# Single swaps in a nanobody against an HTH araC/xylS-type domain-containing protein

The target was an HTH araC/xylS-type domain-containing protein from a Verrucomicrobiota bacterium.

Target sequence: MFKKATGISFIDYLSRARVEKSQTLLLNPNSRISEAAFASGFHSMTNFNRAFRRIVGRSPTQFRELLPKLRRSGRNGQ

Starting nanobody, numbered sequentially along the chain: QVQLQESGGGLVQAGGSLRLSCAASGSVSSLAFMGWYRQAPGKQREFVAISLGLVTKYAGSVKGRFTISRDNAKNTVYLQMNSLEPEDTAVYYCNVLNGNTQYWGQGTQVTVSA

Every structure and effect reported here was computed, not measured.

## 1. Leu31 to Thr

Swapping Leu31 to Thr in CDR1 left predicted binding about the same. Leucine lay against target Gly57, and the smaller, more polar threonine touched both Gly57 and its neighbour Val56. A large hydrophobic side chain therefore seemed unnecessary here. The starting nanobody remained the template, the best design so far and the basis for the next swap.

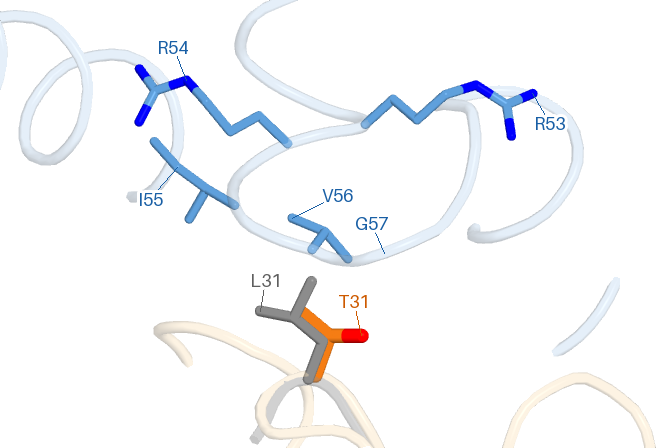
Leu31 to Thr near target Arg53, Arg54, Ile55, Val56 and Gly57, with the old side chain in gray, the new one in orange and the target's residues in blue. Each close-up shows one of several predicted models, with close polar atoms joined by dashes; a bond that most other predictions lack is treated as absent in the text.

## 2. Gly53 to Arg

With Gly53 changed to Arg in CDR2, computed binding hardly moved. Glycine only grazed target Gln23, whereas arginine hydrogen-bonded to the backbone of target Ile55 and rested on Val56. It also brought a positive charge close to target Arg16, and binder Leu97 lost contact with target Arg58. The gains and costs may have cancelled, and the swap was not kept.

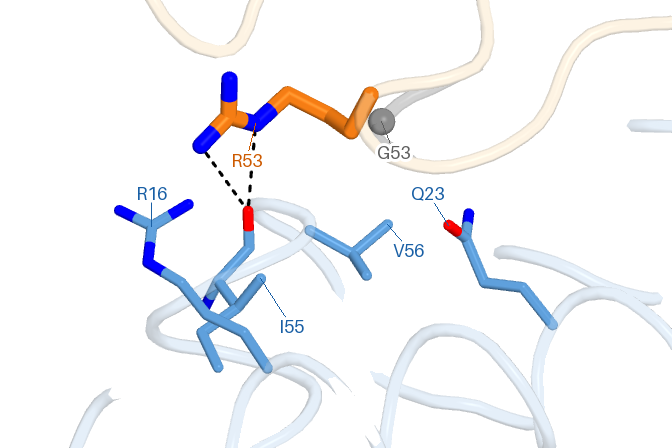
Gly53 to Arg, with target Arg16, Gln23, Ile55 and Val56.

## 3. Val55 to Ser

The CDR2 variant Val55 to Ser was predicted to bind far worse. Valine had leaned on target Gln23, but the serine variant could not be placed reliably on the target, so its contacts were unknown. Serine is smaller and polar, and the loss of valine's nonpolar surface was one plausible cause.

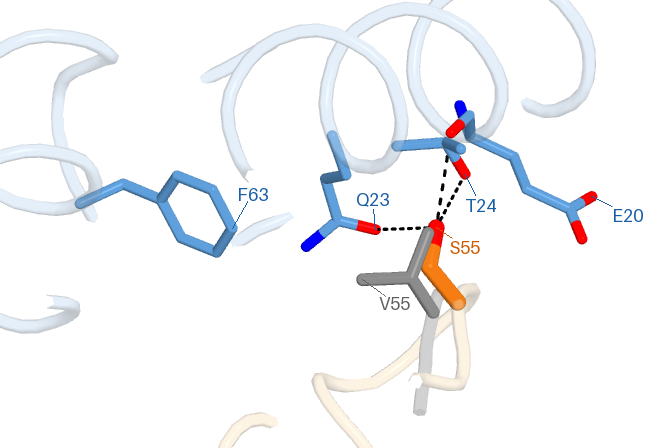
Val55 to Ser, with target Glu20, Gln23, Thr24 and Phe63.

## 4. Thr56 to Ala

Changing Thr56 to Ala in CDR2 made predicted binding stronger. Threonine had no consistent contact with the target, and alanine only brushed target Leu27. However, binder Lys57 no longer sat close to the like-charged target Arg71. The benefit may thus have been indirect, with a small adjustment of the loop easing repulsion. This variant became the template.

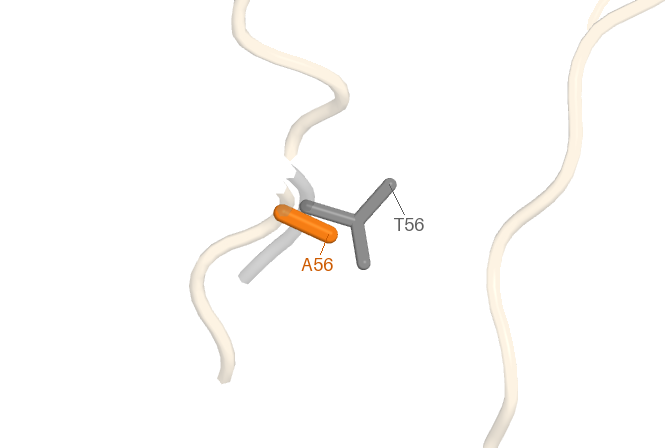
Thr56 to Ala, with no target residue near enough to be drawn.

## 5. Ile50 to Leu

The swap of Ile50 to Leu in CDR2 was expected to have little effect on affinity. Isoleucine sat against target Leu70, which leucine scarcely reached, while binder Phe47 gained a contact with target Arg71. The two side chains are hydrophobic isomers, and their equal bulk may explain the tolerance. The template retained Ile50.

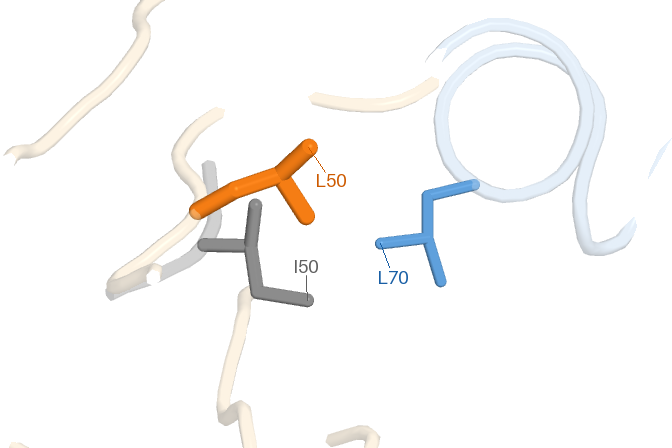
Ile50 to Leu beside target Leu70.

## 6. Leu97 to His

When Leu97 was changed to His in CDR3, computed binding went down. Leucine had nestled against target Leu66, and histidine met target Leu70 instead. Both partners are hydrophobic residues on a target helix, and a polar imidazole ring was probably a poorer match for that surface than an aliphatic chain.

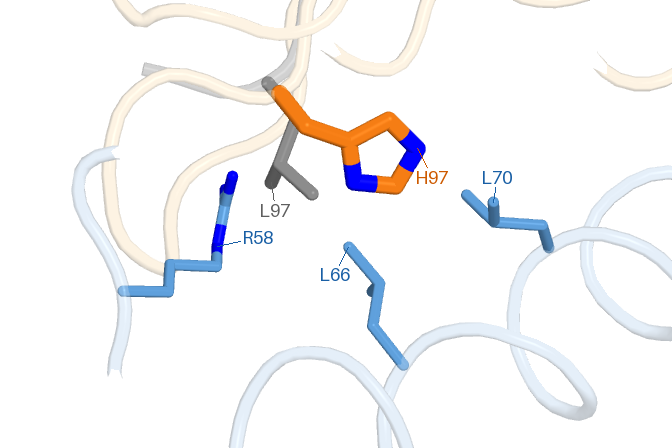
Leu97 to His, with target Arg58, Leu66 and Leu70.

## 7. Leu31 to Asp

For Leu31 to Asp in CDR1, predicted binding was much weaker. Leucine had touched target Gly57, but no dependable arrangement of the complex emerged with aspartate. Since threonine was tolerated, the loss of leucine alone was an unlikely cause. A short, charged side chain may have been costly to strip of water so near the target backbone, despite the target arginines nearby.

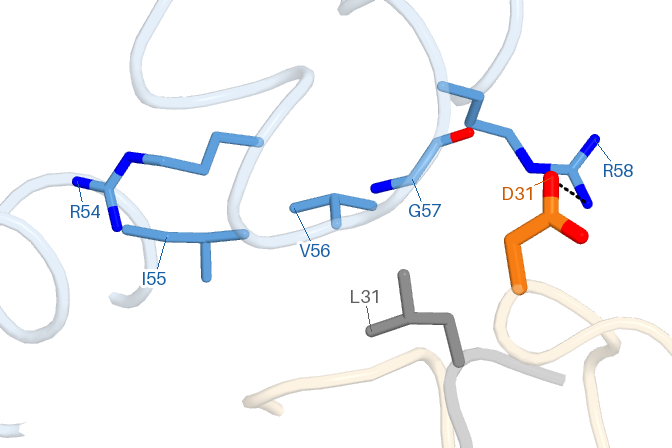
Leu31 to Asp, with target Arg54, Ile55, Val56, Gly57 and Arg58.

## 8. Leu31 to Lys

The variant Leu31 to Lys was predicted to bind about as well as the template. Lysine preserved the contact with target Gly57 and added one with Ile55. Unlike aspartate, it has a long, flexible carbon chain, which could have lain on the target while its charge stayed in water. It offered no clear advantage and was not carried forward.

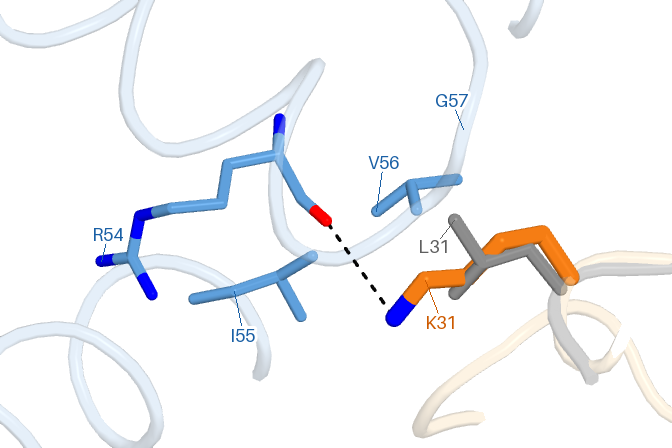
Leu31 to Lys, with target Arg54, Ile55, Val56 and Gly57.

## 9. Leu54 to Val

Shortening Leu54 to Val in CDR2 was expected to reduce affinity sharply. Leucine fitted among target Arg16, Val19, Glu20 and Ile55, and its backbone hydrogen-bonded to target Gln23. Valine retained only the Glu20 contact. Although also hydrophobic, it branches closer to the backbone and apparently lacked the reach to fill this pocket between helices.

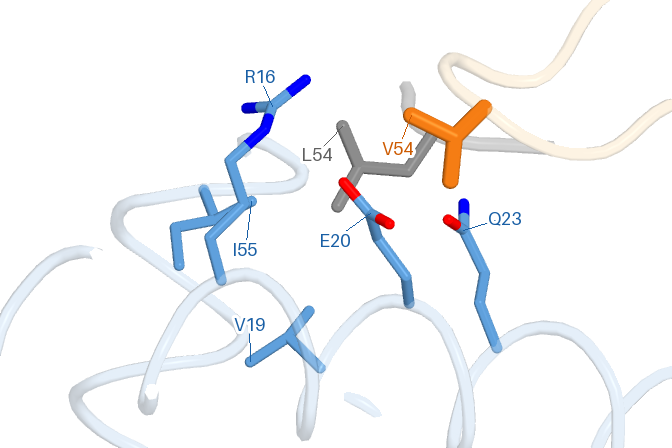
Leu54 to Val, with target Arg16, Val19, Glu20, Gln23 and Ile55.

## 10. Ile50 to Val

After the swap of Ile50 to Val in CDR2, computed binding went down steeply. Both residues lay against target Leu70, so the contacts did not explain the drop. Valine has one carbon fewer than either isoleucine or the tolerated leucine, which suggested that side-chain volume mattered here.

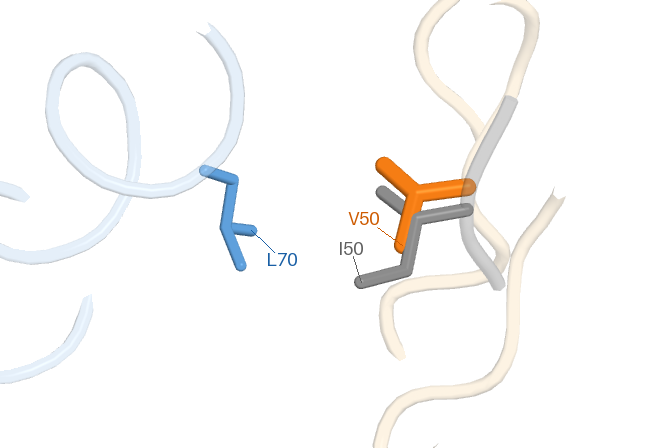
Ile50 to Val beside target Leu70.

## 11. Leu52 to Thr

Changing Leu52 to Thr in CDR2 made predicted binding far weaker. Leucine had pressed against target Phe63 and Leu70 while its backbone hydrogen-bonded to target Gln23. The variant's position on the target was too uncertain to assign contacts. A shorter, polar side chain may have been unable to cover that hydrophobic patch.

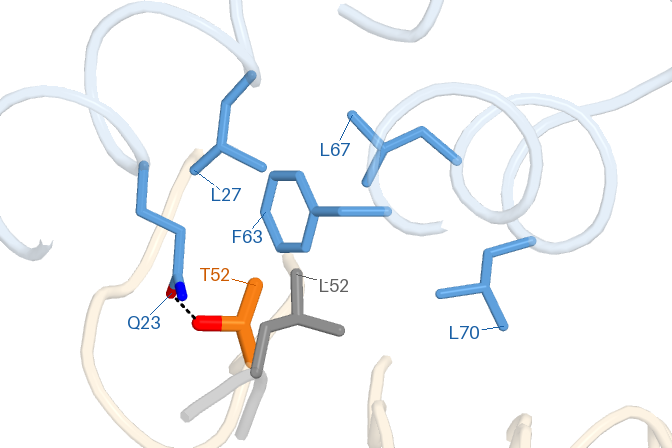
Leu52 to Thr, with target Gln23, Leu27, Phe63, Leu67 and Leu70.

## 12. Leu31 to Pro

With Leu31 swapped to Pro in CDR1, the nanobody was predicted to bind much worse. Proline touched target Val56 as well as Gly57, just as the tolerated threonine had, so the cause probably lay elsewhere. Binder Phe33 lost contact with target Leu66, and binder Lys57 again approached target Arg71, although binder Leu97 gained a backbone hydrogen bond to target Arg58. Proline's rigid ring may have reshaped CDR1 and shifted how the nanobody sat.

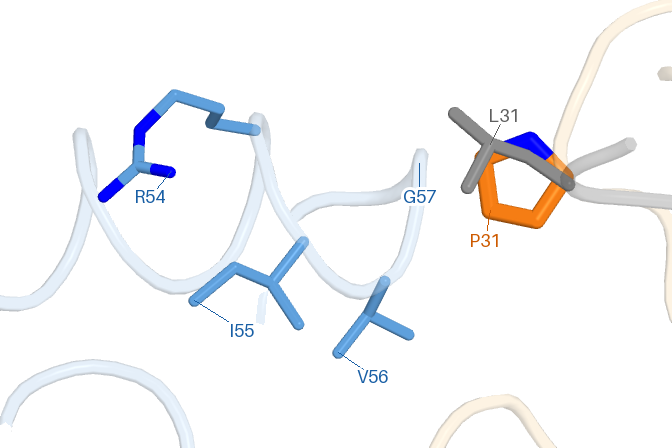
Leu31 to Pro, with target Arg54, Ile55, Val56 and Gly57.

## 13. Val55 to Leu

The CDR2 swap Val55 to Leu was expected to reduce affinity. Leucine kept valine's contact with target Gln23 and extended to Leu27, so the contacts alone did not account for the loss. Taken with the serine variant, the result suggested a preference for valine's compact, nonpolar, beta-branched shape.

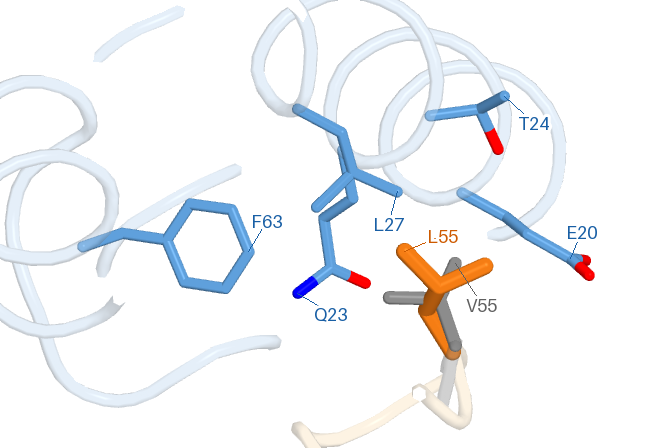
Val55 to Leu, with target Glu20, Gln23, Thr24, Leu27 and Phe63.

## 14. Leu54 to Arg

Predicted binding was much weaker for Leu54 to Arg in CDR2. Leucine had occupied the pocket lined by target Arg16, Val19, Glu20 and Ile55, whereas the arginine variant gave no trustworthy bound structure. A long, positive side chain probably suited neither the nonpolar lining nor the charge of target Arg16, even with Glu20 available as a partner.

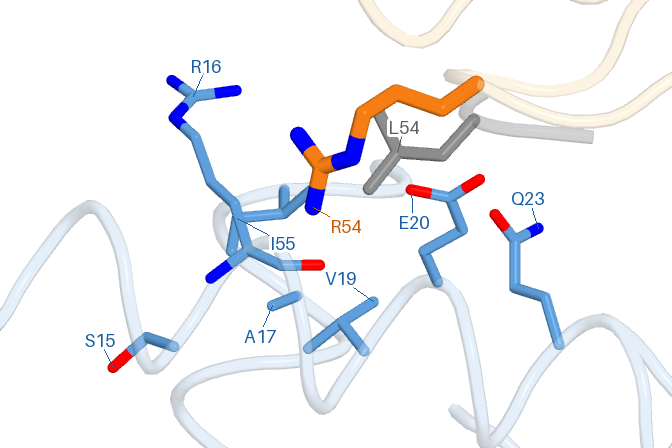
Leu54 to Arg, overlaid on the template's pose, with target residues including Arg16, Val19, Glu20, Gln23 and Ile55.

## 15. Lys57 to Asp

When Lys57 was swapped to Asp in CDR2, computed binding went up. Lysine had only skimmed target Leu70, but aspartate formed a salt bridge with target Arg71. Binder Phe33, Phe47 and Leu52 also gained contacts with target Leu70, Arg71 and Leu67, respectively. Reversing the charge probably let this face of the nanobody settle more closely on the target helix. The variant, carrying both Ala56 and Asp57, became the template.

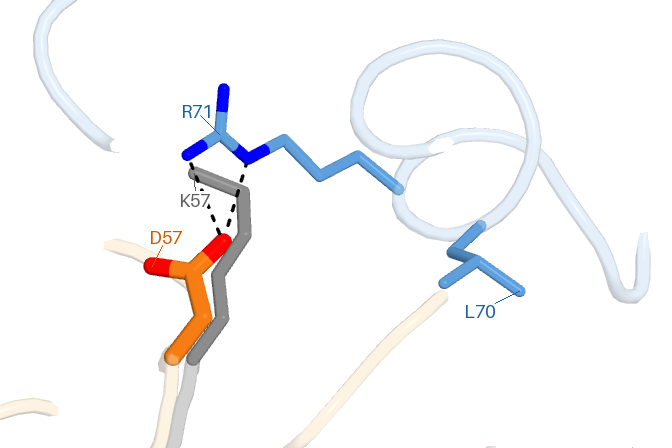
Lys57 to Asp, with target Leu70 and Arg71.

## 16. Val55 to Tyr

The CDR2 variant Val55 to Tyr was predicted to bind far worse than the new template. Valine touched target Glu20 and Gln23, whereas tyrosine spread across Gln23, Leu27, Phe63 and Leu67. Meanwhile, binder Leu52 lost its backbone hydrogen bond to target Gln23 and its contact with Leu67, and binder Phe33 parted from target Val56. The bulky ring appeared to win its contacts at the expense of its neighbours.

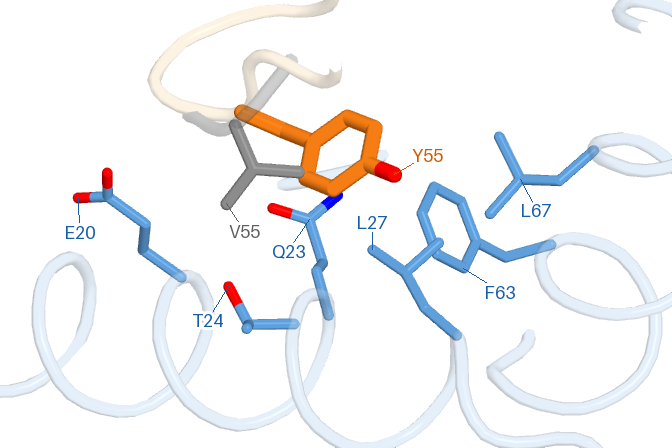
Val55 to Tyr, with target Glu20, Gln23, Thr24, Leu27, Phe63 and Leu67.

## 17. Gly99 to Gln

Swapping Gly99 to Gln in CDR3 left computed binding essentially level. Both residues hydrogen-bonded to target Arg58 through their backbone. Such a bond needs no particular side chain, which probably explained the indifference. Gly99 stayed in the template.

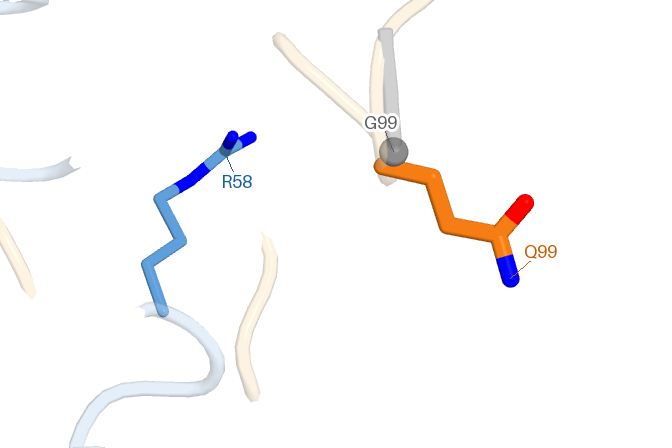
Gly99 to Gln beside target Arg58.

## 18. Asn100 to Thr

The CDR3 swap Asn100 to Thr was expected to leave affinity much as it was. Asparagine made only glancing contact with target Arg58, and threonine had no lasting partner on the target. Binder Phe33 lost its contact with target Leu66 at no evident cost. Position 100 seemed peripheral, and the swap was not adopted.

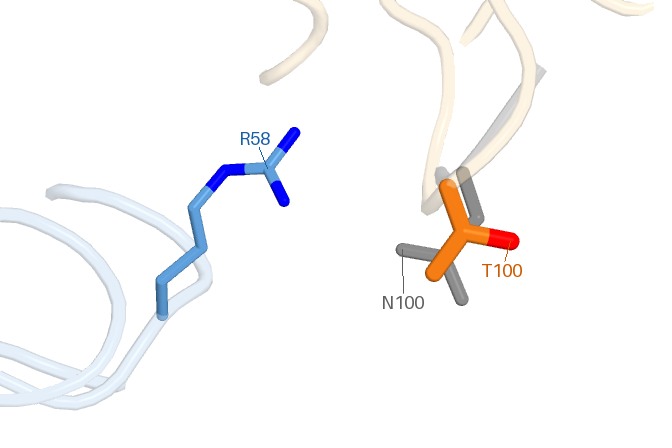
Asn100 to Thr beside target Arg58.

## 19. Leu54 to Phe

With Leu54 changed to Phe in CDR2, predicted binding was weaker. Phenylalanine still met target Arg16, Glu20 and Ile55, but lost the Val19 contact and the backbone hydrogen bond to Gln23. Binder Val55 picked up target Thr24, while binder Phe33 lost target Leu70. The ring cost less than valine or arginine had, perhaps because it covered much of the pocket without seating as well as leucine.

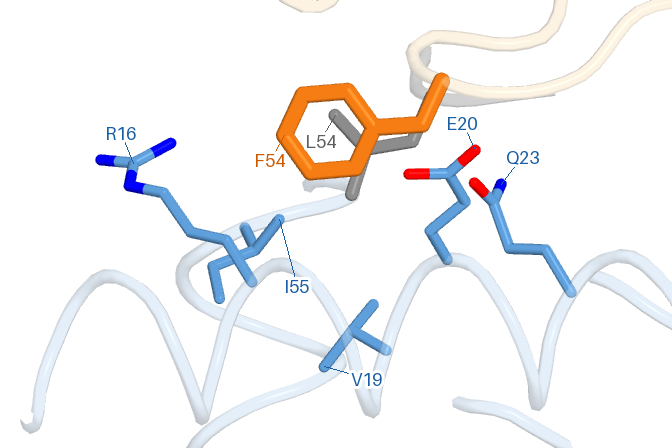
Leu54 to Phe, with target Arg16, Val19, Glu20, Gln23 and Ile55.

## The final design

The best design was variant 15, which combined Thr56 to Ala with Lys57 to Asp. It was predicted to bind far better than the starting nanobody, and its interface was modelled with moderate confidence.

Final sequence: QVQLQESGGGLVQAGGSLRLSCAASGSVSSLAFMGWYRQAPGKQREFVAISLGLVADYAGSVKGRFTISRDNAKNTVYLQMNSLEPEDTAVYYCNVLNGNTQYWGQGTQVTVSA

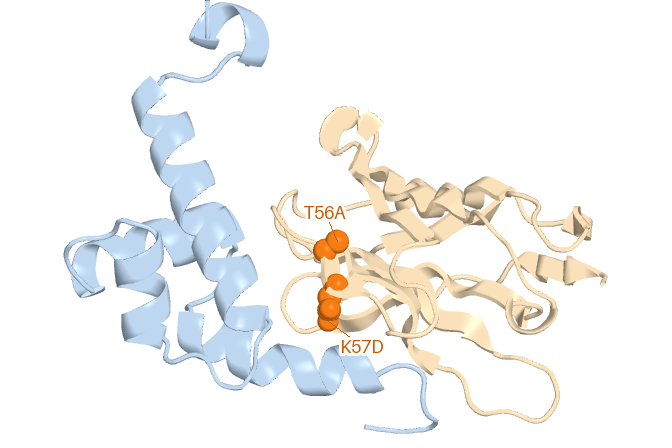
The whole final complex, with the target in pale blue, the binder in pale orange and the changed side chains, Ala56 and Asp57, as orange spheres.

## What this target wants from a binder

The predictions favored a closely fitted, aliphatic CDR2. Binder Leu54 filled the pocket at target Arg16, Val19, Glu20 and Ile55, binder Leu52 covered target Phe63 and Leu67, and both leucines hydrogen-bonded through their backbones to target Gln23. Binder position 55 did best with valine, and position 50 with the bulk of isoleucine or leucine. Beside this core, the predictions preferred a small alanine at 56 and a negative aspartate at 57, opposite target Arg71.

Outside CDR2, leucine was favored over histidine at binder position 97, next to target Leu66. Binder Phe33 spanned the hydrophobic patch and binder Tyr37 hydrogen-bonded to the backbone of target Leu70, although neither was varied. Binder positions 31, 53, 99 and 100 accepted some swaps without a predicted gain.

The binder changes to avoid, by these predictions, were smaller side chains at 50, 52, 54 or 55, larger ones at 54 or 55, polar or charged replacements within that core, and aspartate or proline at 31. Overall, the predictions favored preserving the hydrophobic fit and matching the charge at its edge over simply adding contacts.